# Substitutions in a nanobody against a CENP-V/GFA domain-containing protein

The target is a CENP-V/GFA domain-containing protein, or possibly one domain of it: MSTTEKSYICSCHCGAVKAECLLPDAITVQECNCSMCQKLGFQHIIVPTSRFRLIQGADAITTYTFNTGVAKHTFCSRCGVKPFYTPRSNPDGFSVNLRCLETRPPRVTLEPFDGQNWEQHADSLRHLSE

The starting nanobody, numbered sequentially like the target, is: QVQLVESGGGVVQPGRSLRLSCAASGSTSDINAMGWYRQAPGKQRELVASINVYLGLENYADSVKGRFTISRDNSKNTMYLQMNSLKPEDTAVYYCYAIVYSYRDGRFEPGKRYWGQGTQVTVSS

The predicted pose of the binder on its target:
């Protein structure tokens, strides 16, 4: 079970913020069409807190919130890249940006997620942070 | 390993307040996150509030936002849930939890989740 997961490093551009996550060989990546995700090109890998740890950069993180404030958008304060954040759909976990992984799992499936109609679809993601 | 002991539950009238405590002991320096879940009769367990230890980020369920506040006292390894303006819908068993980093031979492995035994909160007239 846990032996099928490998360690992957997620980082910002300048290297000040780095995190480690444990991912299986096959991952599903959510592509959200909401306004924030469109501006960033963010590709979501949802992971539970138990499979995520911050390696460095707690002091180099700026947090942005809007609307309900449930999502905690965590950017590197030095270079502005958002390597991960706490999403509204999974406040007990993290969304890791596929674009910020230094290496990728070998099998990636992209799934569209309609973030513009969030209330209609968000429950479909809850299991991913469990 | 971590042990969690909850206190502060009870029976209160609507509109009143309670403060839950969760005392952590053991390998508390390895705690990654702490928080509270609740489970009402006939309902699924739901997240109430959480705090990420290293990021300092607090999260709240929509149903409690603005009424409940999570906080942590590092000097006593104790987490609190201040519950204001309580409603009958808040009646549930409240469980403290912690997520603790797990390592084998220096390698990061999936963290372990620890639970308290739960404390009953009943809001009724």
């Amino acid at each position: 079970m846990s032996t099928t997961e490998k360690s992957y490093i997620c980082s910002c551009h300048c290297g000040a913020v780095k995190a480690e996550c444990l991912l299986p060989d096959a991952i599903t990546v959510q592509e959200c069409n909401c306004s924030m995700c469109q501006k960033l090109g963010f590709q979501h890998i949802i992971v539970p807190t138990s499979r995520f740890r911050l390696i460095q950069g707690a002091d180099a993180i700026t947090t942005y919130t809007f609307n309900t404030g449930v999502a905690k958008h965590t950017f590197c304060s030095r270079c502005g890249v958002k390597p991960f954040y706490t999403p509204r759909s999974n406040p007990d976990g993290f969304s890791v940006n596929l674009r910020c992984l230094e290496t990728r799992p070998p099998r990636v499936t992209l799934e569209p997620f309609d973030g513009q109609n969030w209330e209609q679809h968000a429950d479909s993601l809850r299991h991913l942070s469990e | 390993q971590v042990q969690l002991v909850e206190s502060g539950g009870g029976v209160v009238q609507p509109g009143r307040s309670l403060r839950l405590s969760c005392a952590a002991s053991g390998s508390t320096s390895d705690i990654n996150a702490m928080g509270w879940y609740r489970q009402a009769p006939g309902k699924q367990r739901e997240l109430v509030a959480s705090i990420n230890v290293y990021l300092g980020l607090e999260n709240y369920a929509d149903s409690v936002k603005g009424r409940f506040t999570i906080s942590r006292d590092n000097s006593k390894n104790t987490m609190y849930l201040q519950m204001n303006s309580l409603k009958p819908e808040d009646t549930a068993v409240y469980y403290c939890y912690a997520i603790v980093y797990s390592y084998r031979d220096g390698r990061f492995e999936p963290g372990k989740r620890y639970w308290g035994q739960g404390t009953q909160v009943t809001v009724s007239s």

All structures and binding changes here are computed predictions, not measurements.

## CDR3 and its target contacts

The first mutant is Tyr103→His + Gly111→Ala. Binder Tyr103 rests against target Arg53, and Gly111 makes a backbone-to-backbone hydrogen bond with target Ser50. Carrying both substitutions, the binder is predicted to be greatly impaired relative to the incumbent (the best design so far, here the starting one). No reliable bound structure emerges, and either substitution could be responsible.

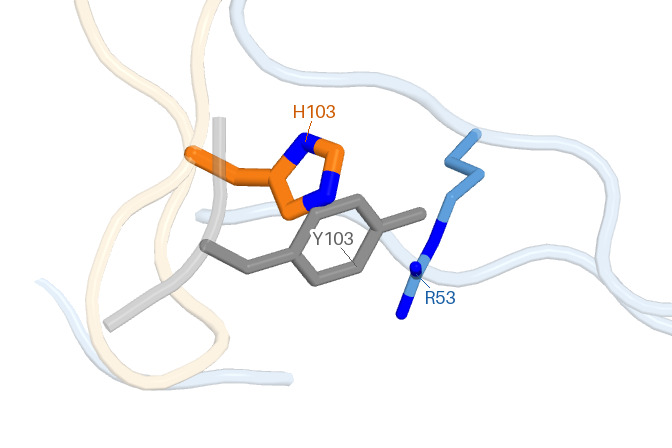
Tyr103→His beside target Arg53, with the old side chain gray, the new one orange and target residues blue. Here and below, any dashes link polar atoms that lie close in one sampled model; the text follows the consensus of the predictions, so the two can differ.

Next is Ile99→Leu + Pro110→Lys. Ile99 lies against target Thr49 and Ser50, and Pro110 against target Leu22 and Arg51. This mutant should bind far less avidly than the incumbent. Its placement is uncertain, though lysine would plausibly loosen the loop and bring positive charge near Arg51.

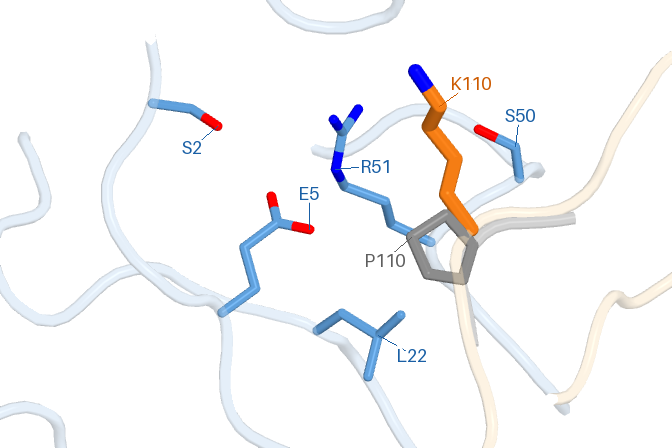
Pro110→Lys near target Leu22, Ser50 and Arg51.

Pro110→Leu alters the same contact with target Leu22 and Arg51, this time alone. It produces much looser predicted binding, with no dependable complex. Since even a hydrophobic replacement fares badly, proline's compact, backbone-restraining ring is probably what matters.

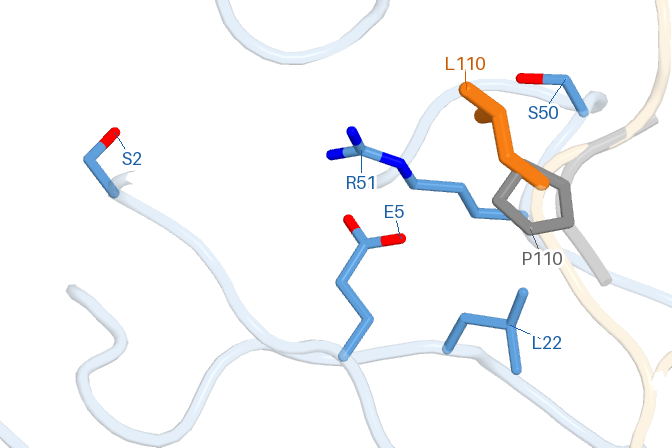
Pro110→Leu near target Leu22, Ser50 and Arg51.

Glu109→Val changes a residue that only grazes target Leu22 and Ser50. Basically, it pushes predicted binding upward, and this mutant becomes the incumbent. Valine's contact is just as light, so packing does not explain the gain. Removing a charge beside Leu22, or stiffening the loop with a β-branched residue, may help.

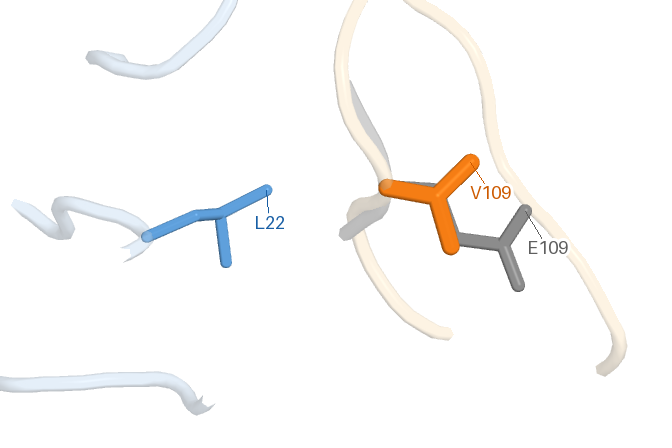
Glu109→Val beside target Leu22.

Val109→Ile lengthens that side chain at the fringe of target Leu22 and Ser50. As far as predicted binding goes, it is about neutral, so valine stays. Isoleucine also just brushes the target, suggesting that the extra carbon has little to do. Elsewhere, binder Leu55 gains contact with target Phe84, while binder Asn59 loses its packing and hydrogen bond with target Pro91.

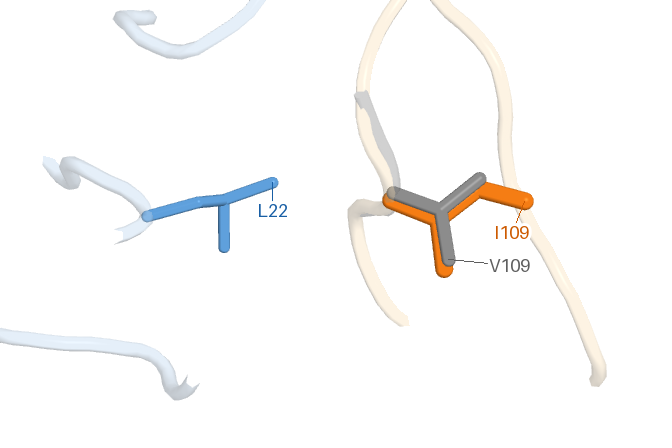
Val109→Ile beside target Leu22.

In Tyr97→Arg + Gly111→Val, the tyrosine is in marginal contact with target Asp92, and the glycine bonds to target Ser50. When the pair is introduced into the incumbent, predicted binding declines steeply. The complex cannot be modelled with confidence, so no salt bridge to Asp92 can be claimed. Crowding at position 111 is one possible cause.

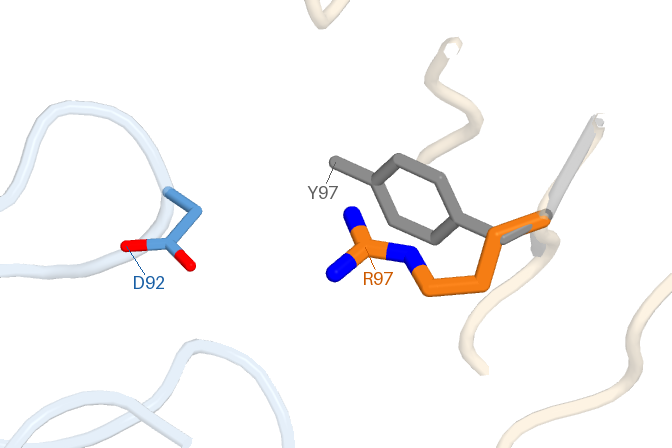
Tyr97→Arg near target Asp92, overlaid on the earlier design's pose.

## CDR2 together with CDR3

Leu55→Trp + Tyr101→Trp enlarges two contact residues. Binder Leu55 nestles against target Leu54 and Phe94, and Tyr101 against target Arg53. Carrying both tryptophans, the binder is predicted to be impaired relative to the incumbent. Its position is unresolved, and either indole might be too bulky.

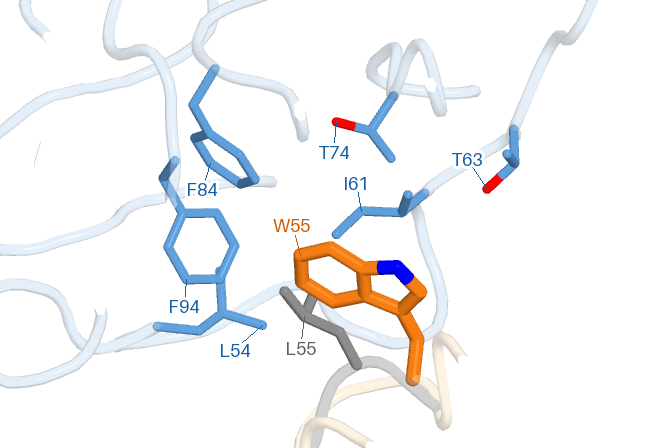
Leu55→Trp among target Leu54, Ile61, Phe84 and Phe94.

Leu57→Lys + Tyr103→Ile replaces residues that touch the incumbent's target only lightly: Leu57 at target Thr63, Lys72, Thr74 and Thr86, and Tyr103 at target Arg53. The mutant should bind far less avidly. No trustworthy arrangement is found. Repulsion from Lys72 and loss of the ring beside Arg53 are both plausible causes.

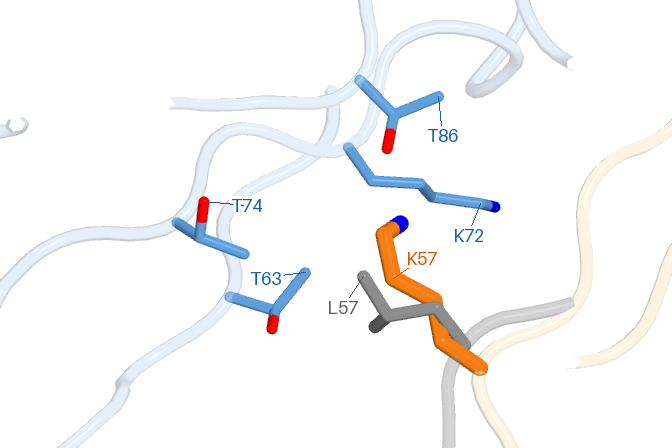
Leu57→Lys near target Thr63, Lys72, Thr74 and Thr86, overlaid on the earlier design's pose.

## Positions 108 and 111 of CDR3

Phe108→Lys removes a ring that sits among target Glu20, Leu22, Arg51, Phe52 and Arg53. Compared with the incumbent, it produces much looser predicted binding and no credible docked structure. A flexible cation probably cannot replace a flat, nonpolar ring between arginines, even with Glu20 nearby.

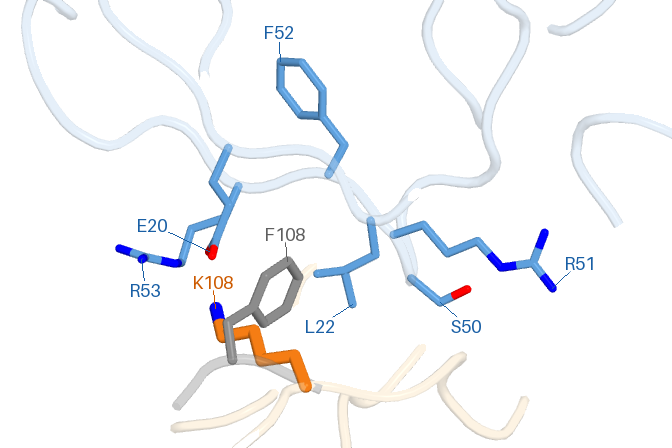
Phe108→Lys among target Glu20, Leu22, Arg51, Phe52 and Arg53.

Phe108→Tyr adds only a hydroxyl to the ring in that same site. Basically, it pushes predicted binding sharply downward, again leaving the complex undefined. The site seems to demand a close, nonpolar fit, with no room or partner for a hydroxyl.

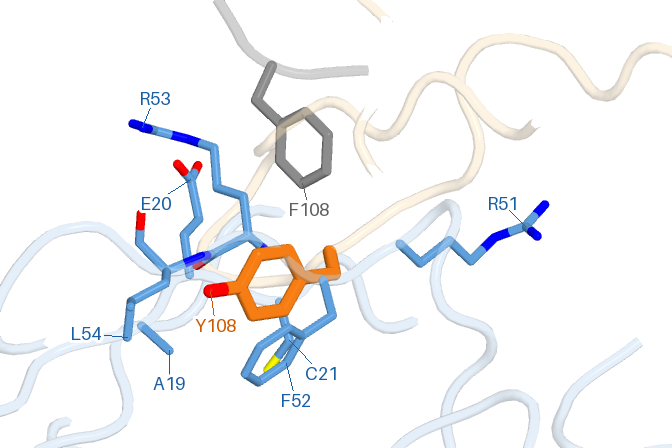
Phe108→Tyr near target Glu20, Arg51, Phe52 and Arg53, overlaid on the earlier design's pose.

Gly111→Asp changes only the residue whose backbone bonds to target Ser50. As far as predicted binding goes, it is highly detrimental, and no convincing binding mode remains. The close backbone approach may leave no space for a side chain, or require angles that favor glycine. Either would fit the earlier mutants containing alanine and valine here.

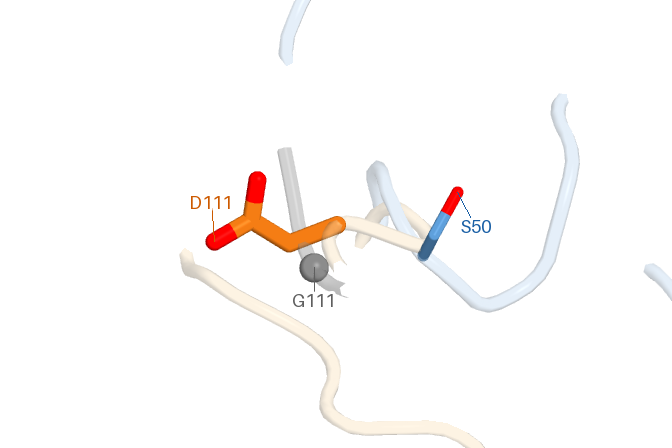
Gly111→Asp beside target Ser50, overlaid on the earlier design's pose.

## CDR2 and the target's strands

Leu57→Glu puts an acid where leucine skims target Thr63, Lys72, Thr74 and Thr86. When it is introduced into the incumbent, predicted binding declines. Glu57 does hydrogen-bond to Thr86, and binder Lys65 gains contact with target Val70. The new bond may not repay the cost of stripping water from a charged group.

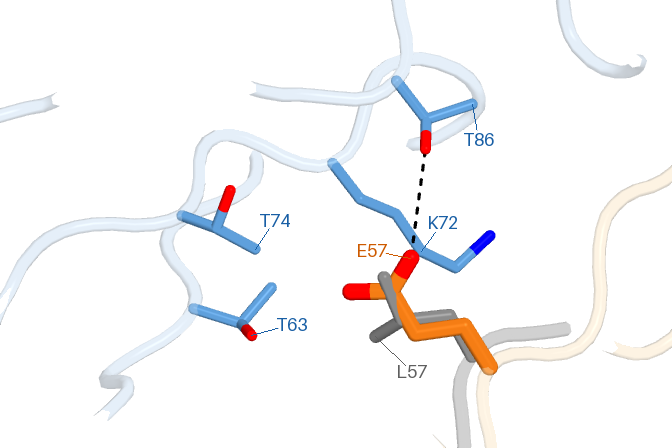
Leu57→Glu near target Thr63, Lys72, Thr74 and Thr86.

Leu55→Phe places a ring where leucine meets target Leu54 and Phe94. Carrying it, the binder is predicted to be severely impaired relative to the incumbent, and cannot be placed reliably. This patch probably suits leucine's shape better than a rigid aromatic, although the tryptophan-containing pair lost less, so size alone is an incomplete explanation.

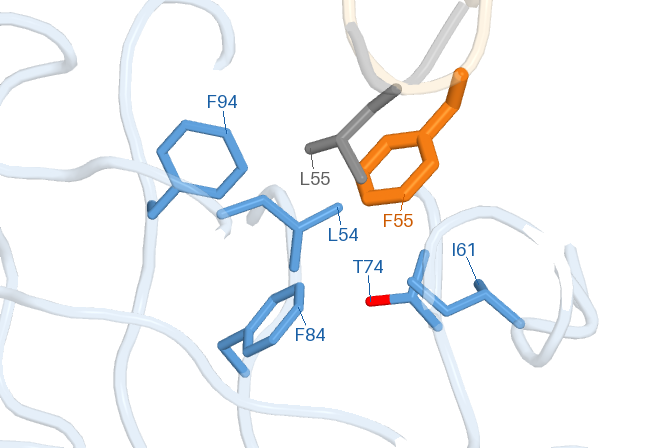
Leu55→Phe among target Leu54, Ile61, Phe84 and Phe94.

Asn52→Phe replaces a small polar residue that scarcely reaches target Thr49 and Phe94. This mutant should bind more avidly than the incumbent, and it takes over that role. The ring presses against target Thr49, Thr86, Asp92 and Phe94, probably filling underused space. Binder Leu55 also reaches target Phe84, and binder Asn59 trades its contacts with target Pro91 for a hydrogen bond to Thr86.

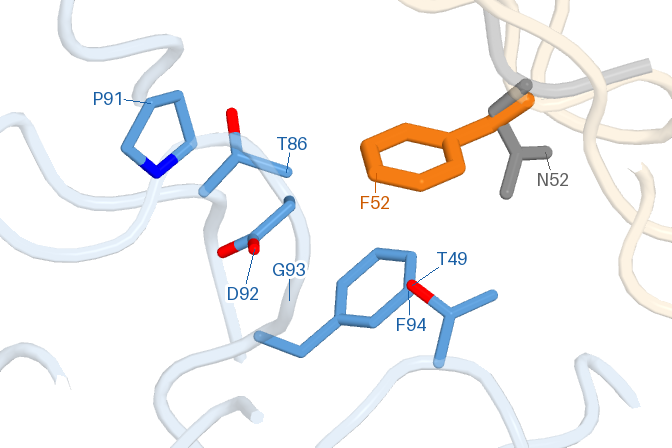
Asn52→Phe among target Thr49, Thr86, Asp92 and Phe94.

In Tyr54→Trp + Gly111→Leu, binder Tyr54 is just within reach of target Leu54 and Ala58, and Gly111 bonds to target Ser50. Compared with the incumbent, the pair produces much looser predicted binding and no well-defined complex. Losing the glycine may be enough to explain this, so little is learned about tryptophan.

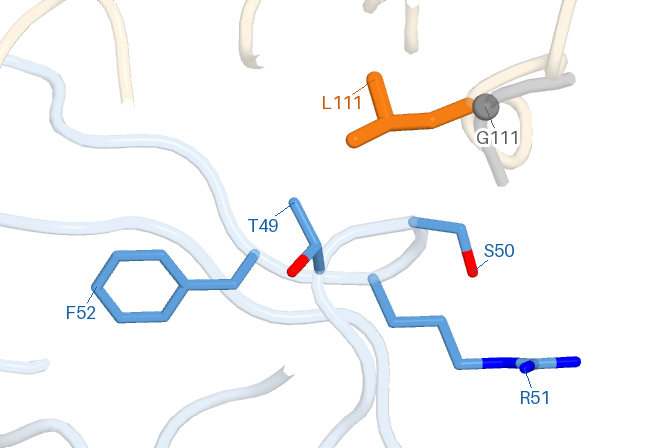
Gly111→Leu near target Thr49, Ser50, Arg51 and Phe52.

Tyr54→Ile + Tyr101→Arg replaces the tyrosine at the edge of target Leu54 and Ala58, and the one against target Arg53. Basically, the pair pushes predicted binding upward, making a new incumbent. Ile54 now fits snugly against Leu54 and Ala58, while Arg101 keeps the Arg53 contact despite their like charges.

Binder Leu55 gains target Ala58 and Ile61. Binder Phe52 leaves target Thr49 and Thr86 for the target's own Phe52, and binder Tyr37 loses its hydrogen bond to target Asp92. Better hydrophobic packing is a plausible reason for the gain, but neither substitution can be credited alone.

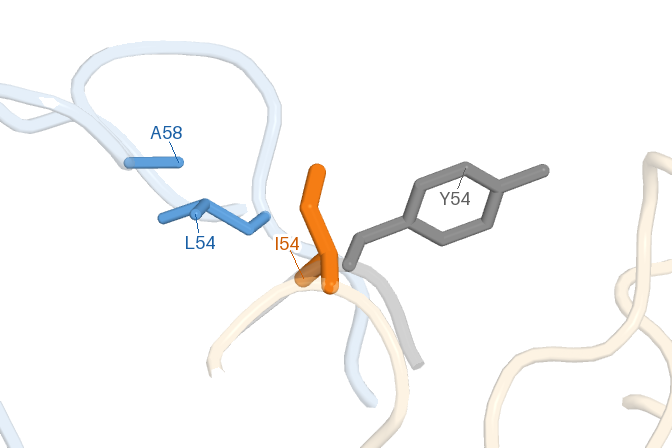
Tyr54→Ile beside target Leu54 and Ala58.

Phe52→Met removes the binder ring that lies against target Phe52 and Phe94. As far as predicted binding goes, it is detrimental, and the incumbent stays. Methionine retains only the Phe94 contact, and binder Ile54 slips away from target Ala58. A rigid aromatic apparently fills this space better than either methionine or asparagine.

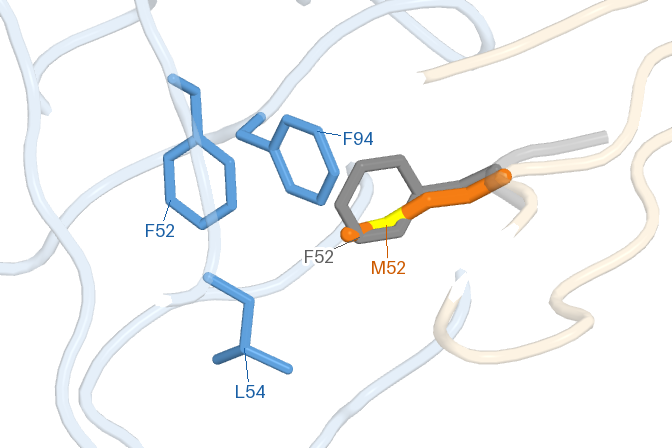
Phe52→Met near target Phe52, Leu54 and Phe94.

## The whole interface

The best design carries Asn52→Phe + Tyr54→Ile + Tyr101→Arg + Glu109→Val. It is predicted to bind far better than the starting nanobody, with moderate confidence in the modelled interface.

Its sequence is: QVQLVESGGGVVQPGRSLRLSCAASGSTSDINAMGWYRQAPGKQRELVASIFVILGLENYADSVKGRFTISRDNSKNTMYLQMNSLKPEDTAVYYCYAIVRSYRDGRFVPGKRYWGQGTQVTVSS

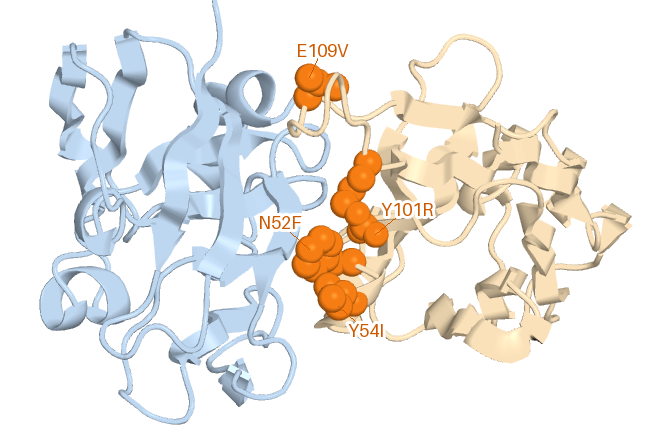
The whole final complex, with the target pale blue, the binder pale orange and side chains that differ from the start as orange spheres.

In CDR3, the predictions favor keeping Phe108 among the target's Leu22, Arg51 and Arg53, Pro110 against its Leu22 and Arg51, and Gly111 bonded to its Ser50 backbone. Position 109 does better with valine or isoleucine than with glutamate. Binder Ile99, Arg101 and Tyr103 also make contact, but their positions were never changed alone, so their requirements are less certain.

In CDR2, the predictions favor a shape-matched hydrophobic cluster: phenylalanine at 52 against target Phe52 and Phe94, and leucine at 55 against target Leu54, Ala58 and Ile61. Isoleucine fits at 54, though it was only tested alongside Arg101. Around these, the modelled complex retains untested polar links, including binder Asn32 to the backbone of target Thr49 and Phe52, binder Glu58 to target Lys72, and binder Asp62 to target Arg88.

The predictions argue against aromatic rings at binder position 55, charge at 57, even an added hydroxyl at 108, and replacing Pro110 or Gly111. They favor leaving the close-fitting residues alone and trying well-shaped nonpolar side chains where the binder only brushes the target.